The target was the archaeal small ribosomal subunit protein uS4, an RNA-binding component of the ribosome. The sequence used, which may represent one domain of the protein, was: MGAPKRNRRKYDKPKDIWNLARIKADNALIAEYGLANMHELWKVQSEISRLRGNVRVLLSGSSSHDTSDKIIARMVKFGILENGATLEKVLDITPNAFLERRLQTVVFKKGLARTIKQARQLITHGFIAVNMKRVSIPGYMVTTAEDDKISYYKPIDINVNVKQPEAAKPESAEQEKAQPAEEAVAQ

The binding site was a largely helical surface with adjoining loops, and the binder was a 64-residue, three-helix minibinder with the starting sequence: QSAAEVMDEFYARLQEAVEAGADMDPFVSRLTAETQREIRAGGNEDVLEEFDEFVAFLRREAAQ

Structure prediction before any mutation:
Amino acid sequence: MGAPKRNRRKYDKPKDIWNLARIKADNALIAEYGLANMHELWKVQSEISRLRGNVRVLLSGSSSHDTSDKIIARMVKFGILENGATLEKVLDITPNAFLERRLQTVVFKKGLARTIKQARQLITHGFIAVNMKRVSIPGYMVTTAEDDKISYYKPIDINVNVKQPEAAKPESAEQEKAQPAEEAVAQ
Amino acid sequence: QSAAEVMDEFYARLQEAVEAGADMDPFVSRLTAETQREIRAGGNEDVLEEFDEFVAFLRREAAQ
């Protein structure tokens, strides 16, 4: 019956899910990570809630060391926890930690896209590869092993005539770098 | 209509009700029933299932 370590909340009724602060926090996460809707955020929050529930059961007594090790290994695989993390650390995982591992977020933060919205568009239109295989799911969870293997799958090919503009003579075509050859590389 | 669109509209109406100081338990019950009727009228069984899971999740958060 140990007393709670600290009484963080002064009121005692069940959590108040119908409050403005929760709604604003959810909308901020949607905006920050470029999620399409509340549905995408709900999937992440639901997974975290289930994970926390499982961990609380394991910590309360009838622990399965095999199950605990699997949970920790999965979180380390995705880079959410460090190798050697304790099971208690799982309870501290925030939605941000999961959202940081979405392919959309990783593409944006690696500089393959200028904005989080552009990152989503590039992925859905098939311009992004993970380990040389095209992935068109913005919510794909990137493992630490895959971090270095995110690249463009194909150049933007919205106009078959693009190769013709080298008829854009060296002197007047488009933007230019220092040299015409660099223009071909730049894009 | 997609489950994502239904859930977005549902959540937006919750936000408006919270801001207006509504009595949330009866409001949410009524809105849930109304939303379920609209989904059934459109024949969208997959959407209904996902919406019901969403509402159940929200209510579990209140109980915990």
């Amino acid at each position: 019956m140990g007393a709670p370590k600290r009484n963080r909340r002064k009121y005692d009724k069940p959590k108040d899910i119908w409050n403005l602060a929760r709604i604003k926090a959810d909308n901020a996460l949607i905006a920050e990570y470029g999620l399409a809707n509340m549905h995408e955020l709900w999937k992440v929050q639901s997974e975290i809630s289930r994970l926390r529930g499982n961990v609380r059961v394991l910590l309360s007594g009838s622990s399965s060391h095999d199950t605990s090790d699997k949970i920790i290994a999965r979180m380390v695989k995705f880079g959410i926890l460090e190798n050697g993390a304790t099971l208690e650390k799982v309870l501290d995982i925030t939605p941000n930690a999961f959202l940081e591992r979405r392919l959309q977020t990783v593409v944006f933060k690696k500089g393959l896209a200028r904005t989080i919205k552009q990152a989503r568009q590039l992925i859905t239109h098939g311009f992004i590869a993970v380990n040389m295989k095209r992935v068109s799911i913005p919510g794909y969870m990137v493992t630490t092993a895959e971090d270095d293997k995110i690249s463009y799958y194909k150049p933007i090919d919205i106009n078959v005539n693009v190769k013709q503009p080298e008829a854009a003579k060296p002197e007047s075509a488009e933007q230019e770098k220092a040299q015409p050859a660099e223009e071909a590389v730049a894009q | 209509q997609s489950a994502a669109e239904v859930m977005d509209e549902f959540y937006a109406r919750l936000q408006e009700a919270v801001e207006a100081g509504a009595d949330m338990d009866p409001f949410v019950s009524r809105l849930t029933a109304e939303t379920q009727r609209e989904i059934r009228a459109g024949g969208n069984e997959d959407v209904l299932e996902e919406f019901d899971e969403f509402v159940a999740f929200l209510r579990r958060e209140a109980a915990q």

On the target, the site ran from the loop residues Ile17 and Trp18, through a helical stretch bearing Ile23, Asp26 and Asn27, to another bearing Met38, His39, Trp42 and Lys43. All structures and binding effects described here were computed, and none was measured. Each mutant was made from the best design so far and compared with it, and its changes were kept only if predicted binding improved.

The first mutant combined E50D and E61K, and its predicted binding was greatly reduced. In the binder's third helix, Glu50 had formed a hydrogen bond to the target's His39 and a salt bridge with Lys43 while resting against Trp42, whereas Glu61 had only grazed the target. The shorter aspartate may have failed to reach these partners, but the mutant could not be placed reliably, and the charge reversal at position 61 may also have contributed.

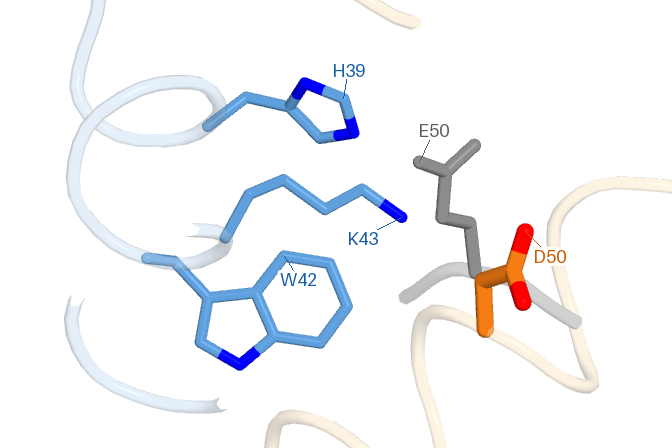
E50D is overlaid on the earlier design's pose near target His39, Trp42 and Lys43, with the old side chain gray, the new one orange and the target's residues blue. Dashes in these pictures mark polar contacts in a single prediction; the text follows the consensus of the predictions, so the two can differ.

Together, A4P and E53L improved predicted binding, and both were carried forward. Binder position 4, in the first helix, still lay against the target's His39, and position 53, in the third, against its Trp42. Proline is often tolerated in the first turn of a helix, and leucine offers a nonpolar surface to an indole ring, but this comparison could not apportion the gain.

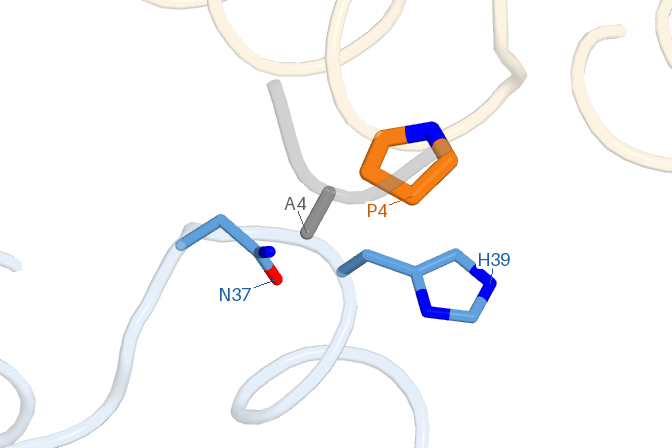
A4P is shown beside target Asn37 and His39.

P4R sharply reduced predicted binding and left no dependable model of the complex. The compact proline had sat against the target's His39, so a long, flexible, positively charged side chain was probably a poor match for the space or chemistry there.

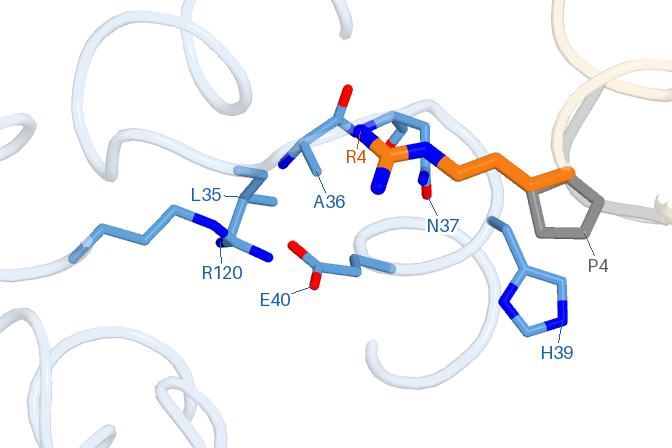
P4R is overlaid on the earlier design's pose among target residues including Asn37, His39, Glu40 and Arg120.

With M7E and V28I, predicted binding was again much reduced, and the binder's placement became uncertain. Met7, in its first helix, had contacted the target's His39 and Trp42, while Val28, in its second, had met the target's Trp18. Either burying a carboxylate beside aromatic rings or crowding Trp18 with a larger side chain could have been responsible.

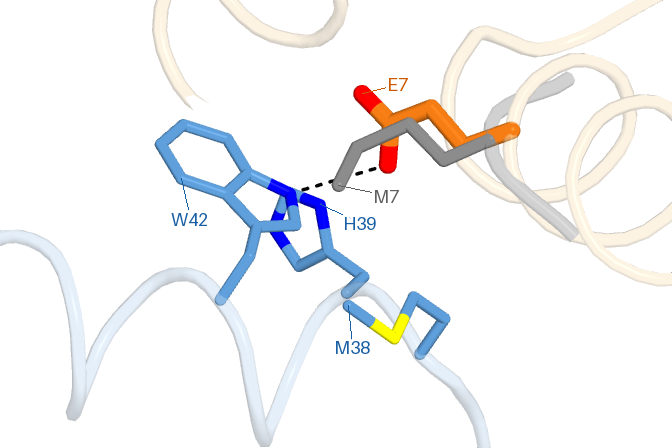
M7E is shown with target Met38, His39 and Trp42.

The mutant carrying Q15S and M24L showed a large reduction in predicted binding. Gln15, in the binder's first helix, had lain against the target's Ile23 and hydrogen-bonded to Asn27, but serine scarcely reached either. Leu24, in the second helix, kept the methionine's contact with target Trp18. The binder also shifted, and its Glu61 lost a salt bridge that it had by then formed with target Arg22. The contacts pointed toward the shortening at position 15, although neither change was tested alone.

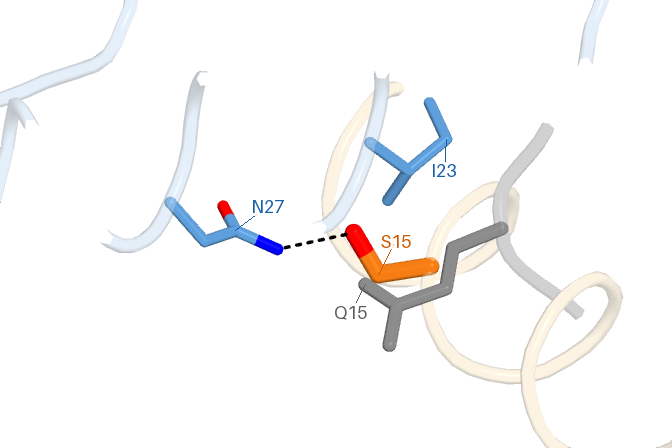
Q15S is shown with target Ile23 and Asn27.

A17G improved predicted binding and was retained. Neither alanine nor glycine at this first-helix position made a lasting contact with the target, although the binder's Pro4 gained one with target Asn37. A small adjustment of the helix was possible, but nothing at position 17 itself explained the result.

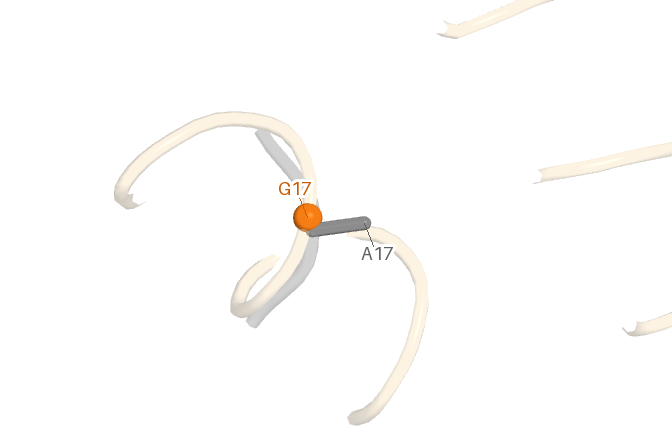
A17G is shown with no target residue near enough to be drawn.

When M7E was paired with L53E, predicted binding was greatly reduced. The binder's Glu7 stayed against the target's His39 and Trp42 and even hydrogen-bonded to both. Its Glu53, however, only brushed target Trp42 and Lys43, and its Pro4 lost the contact with target Asn37. The new hydrogen bonds may not have repaid the cost of removing water from a charged group, a reading that fitted both mutants containing M7E.

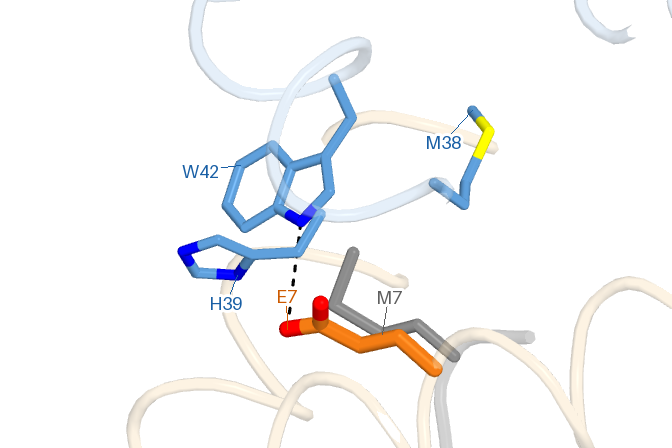
M7E appears alongside target Met38, His39 and Trp42.

The adjacent changes F57L and L58F strongly reduced predicted binding. In the binder's third helix, Phe57 had spanned the target's Trp42, Gln45 and Ser46, and Leu58 had touched its Trp18. No trustworthy arrangement was obtained for the mutant. Because the exchange preserved overall composition, side-chain shape at one or both positions seemed to matter beyond hydrophobicity alone.

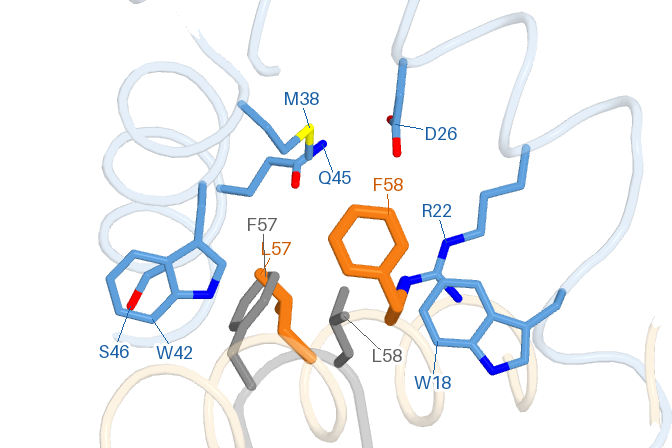
F57L and L58F are shown among target residues including Trp18, Trp42, Gln45 and Ser46.

D25E left predicted binding essentially unchanged and was not kept. Asp25, in the binder's second helix, had hardly reached the target's Trp18, whereas the longer glutamate hydrogen-bonded to it. Such a bond may add little when it merely replaces bonds to water.

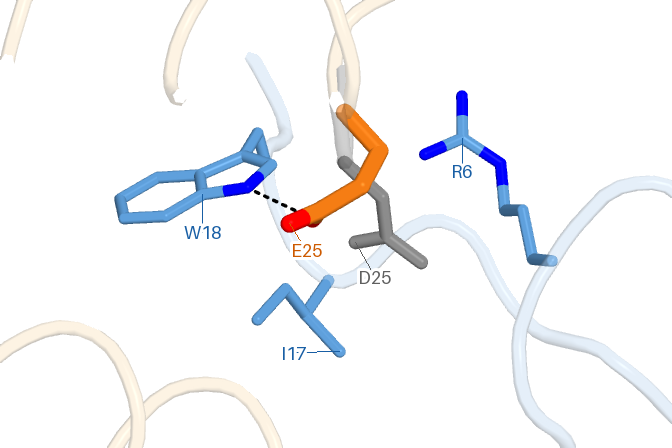
D25E is shown with target Arg6, Ile17 and Trp18.

For E50N with E61A, predicted binding was severely reduced, and no convincing complex emerged. The binder's Glu50 had engaged target His39 and Lys43, and its Glu61 had paired with target Arg22. Neutral replacements could sustain neither salt bridge, which plausibly explained the loss without showing which position mattered more.

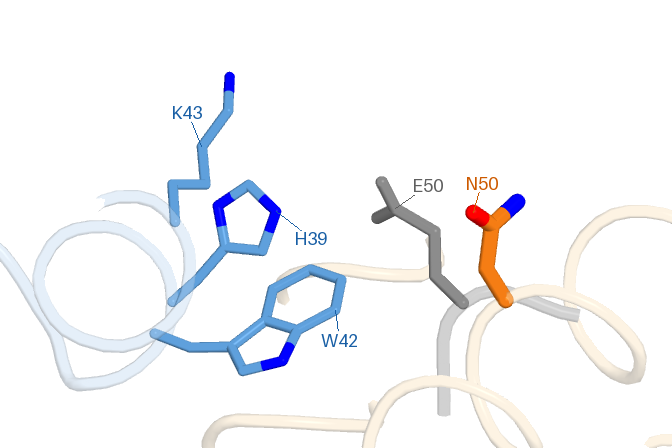
E50N is shown with target His39, Trp42 and Lys43.

Combining E50A with A62L also reduced predicted binding greatly and left the binder's position unresolved. Alanine could not reproduce the polar contacts of Glu50, while leucine may have been too bulky where the binder's Ala62 had met target Ile17. Every replacement of Glu50 had thus fared poorly, though always alongside a second change.

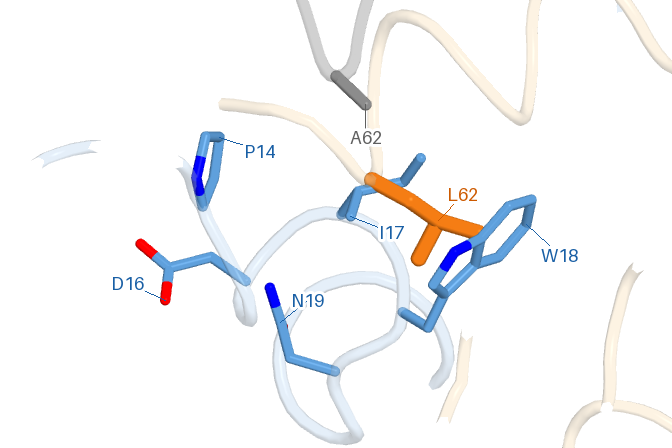
A62L is overlaid on the earlier design's pose near target Pro14, Asp16, Ile17, Trp18 and Asn19.

E9R and D25E together improved predicted binding, and this mutant became the best design so far. The binder's Glu25 again hydrogen-bonded to target Trp18, while position 9, in the first helix, had no persistent target contact before or after. Since D25E alone had made no clear difference, the gain appeared to require E9R, by itself or in combination. Altered overall charge or helix stability might have been involved, but the contacts did not settle this.

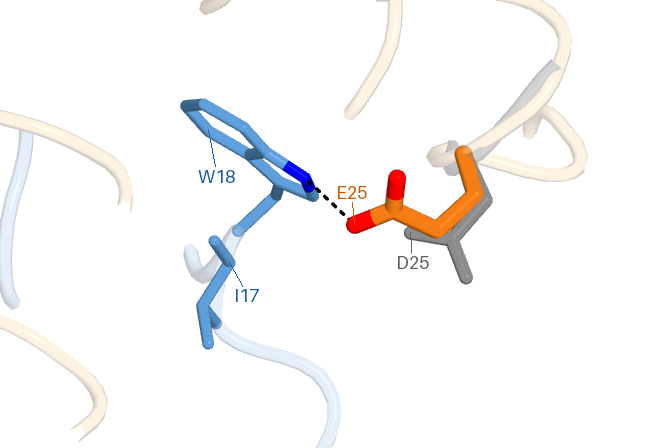
D25E is shown beside target Ile17 and Trp18.

Introducing Q15I and R59F caused a large reduction in predicted binding, with no reliable bound structure. The binder's Gln15 had contacted target Ile23 and Asn27, and its Arg59, in the third helix, had lain against target Trp18. Isoleucine could not hydrogen-bond to Asn27, echoing the earlier loss with serine, although replacing the arginine may also have been costly.

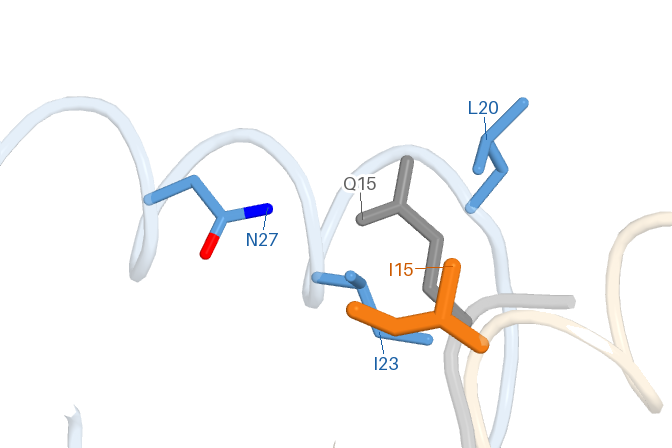
Q15I is shown with target Leu20, Ile23 and Asn27.

With L53E alone, predicted binding was about the same, so leucine stayed. Glutamate still rested against the target's Trp42, presumably through its methylene groups. Although the surrounding sequence now differed, this tolerance suggested that M7E had driven the loss when paired with L53E, and that A4P may have supplied much of the gain when paired with E53L.

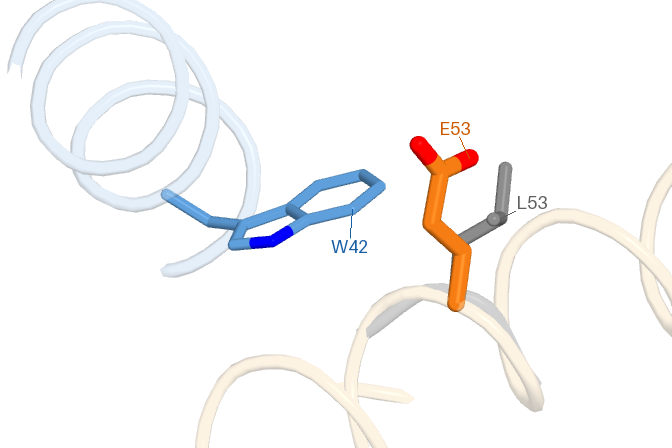
L53E is shown beside target Trp42.

S29D had no appreciable effect on predicted binding and was not adopted. Neither residue at this position in the binder's second helix engaged the target consistently, in keeping with the outcome.

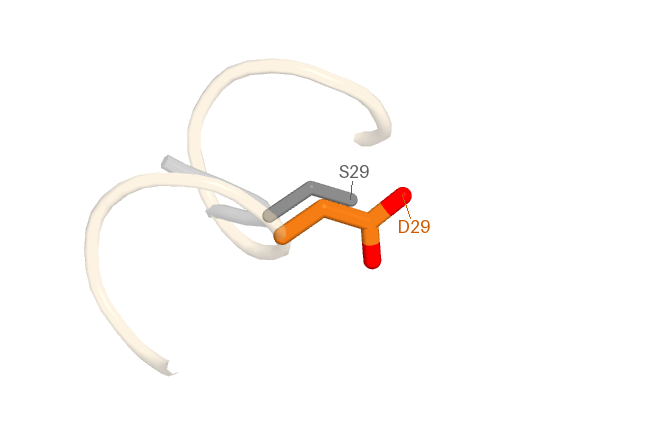
S29D is shown with no target residue close enough to appear.

The best design overall carried A4P, E9R, A17G, D25E and E53L. Its predicted binding was greatly improved over the start, and its interface was modelled with confidence. Its sequence was: QSAPEVMDRFYARLQEGVEAGADMEPFVSRLTAETQREIRAGGNEDVLEEFDLFVAFLRREAAQ

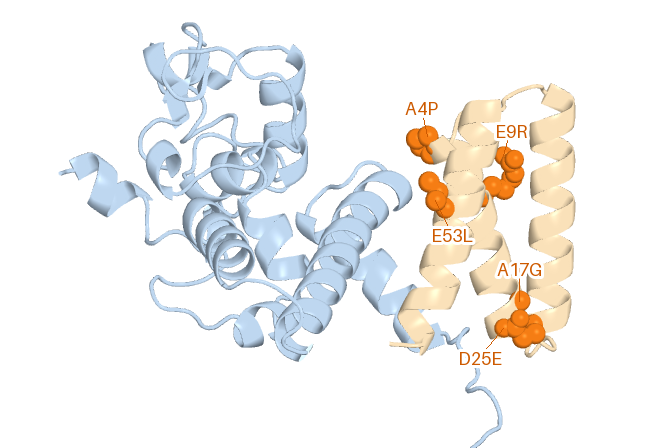
The whole final complex is shown with the target pale blue, the binder pale orange and the side chains that differ from the start as orange spheres.

Taken together, the predictions favored a binder that covered the target's two site tryptophans with mainly nonpolar side chains. The binder's Met7, Leu53, Phe54 and Phe57 surrounded target Trp42, while its Leu14, Met24, Val28, Leu58 and Arg59 lay against target Trp18. Polar side chains of suitable reach completed the interface, with binder Tyr11 bonding to target Asp26, Gln15 to target Asn27, and Glu50 to target His39 and Lys43. Some of these binder residues, including Tyr11, Leu14 and Phe54, were never varied, so their roles rested on the modelled contacts alone.

The predictions also favored a compact proline at binder position 4 and, away from the interface, Gly17 and Arg9, the latter tested only with Glu25. Positions 25, 29 and 53 tolerated acidic residues. Arginine at position 4 was disfavored, as were, on the evidence of paired changes, a negative charge at position 7, replacement of Gln15 or Glu50, and exchange of the side chains at positions 57 and 58.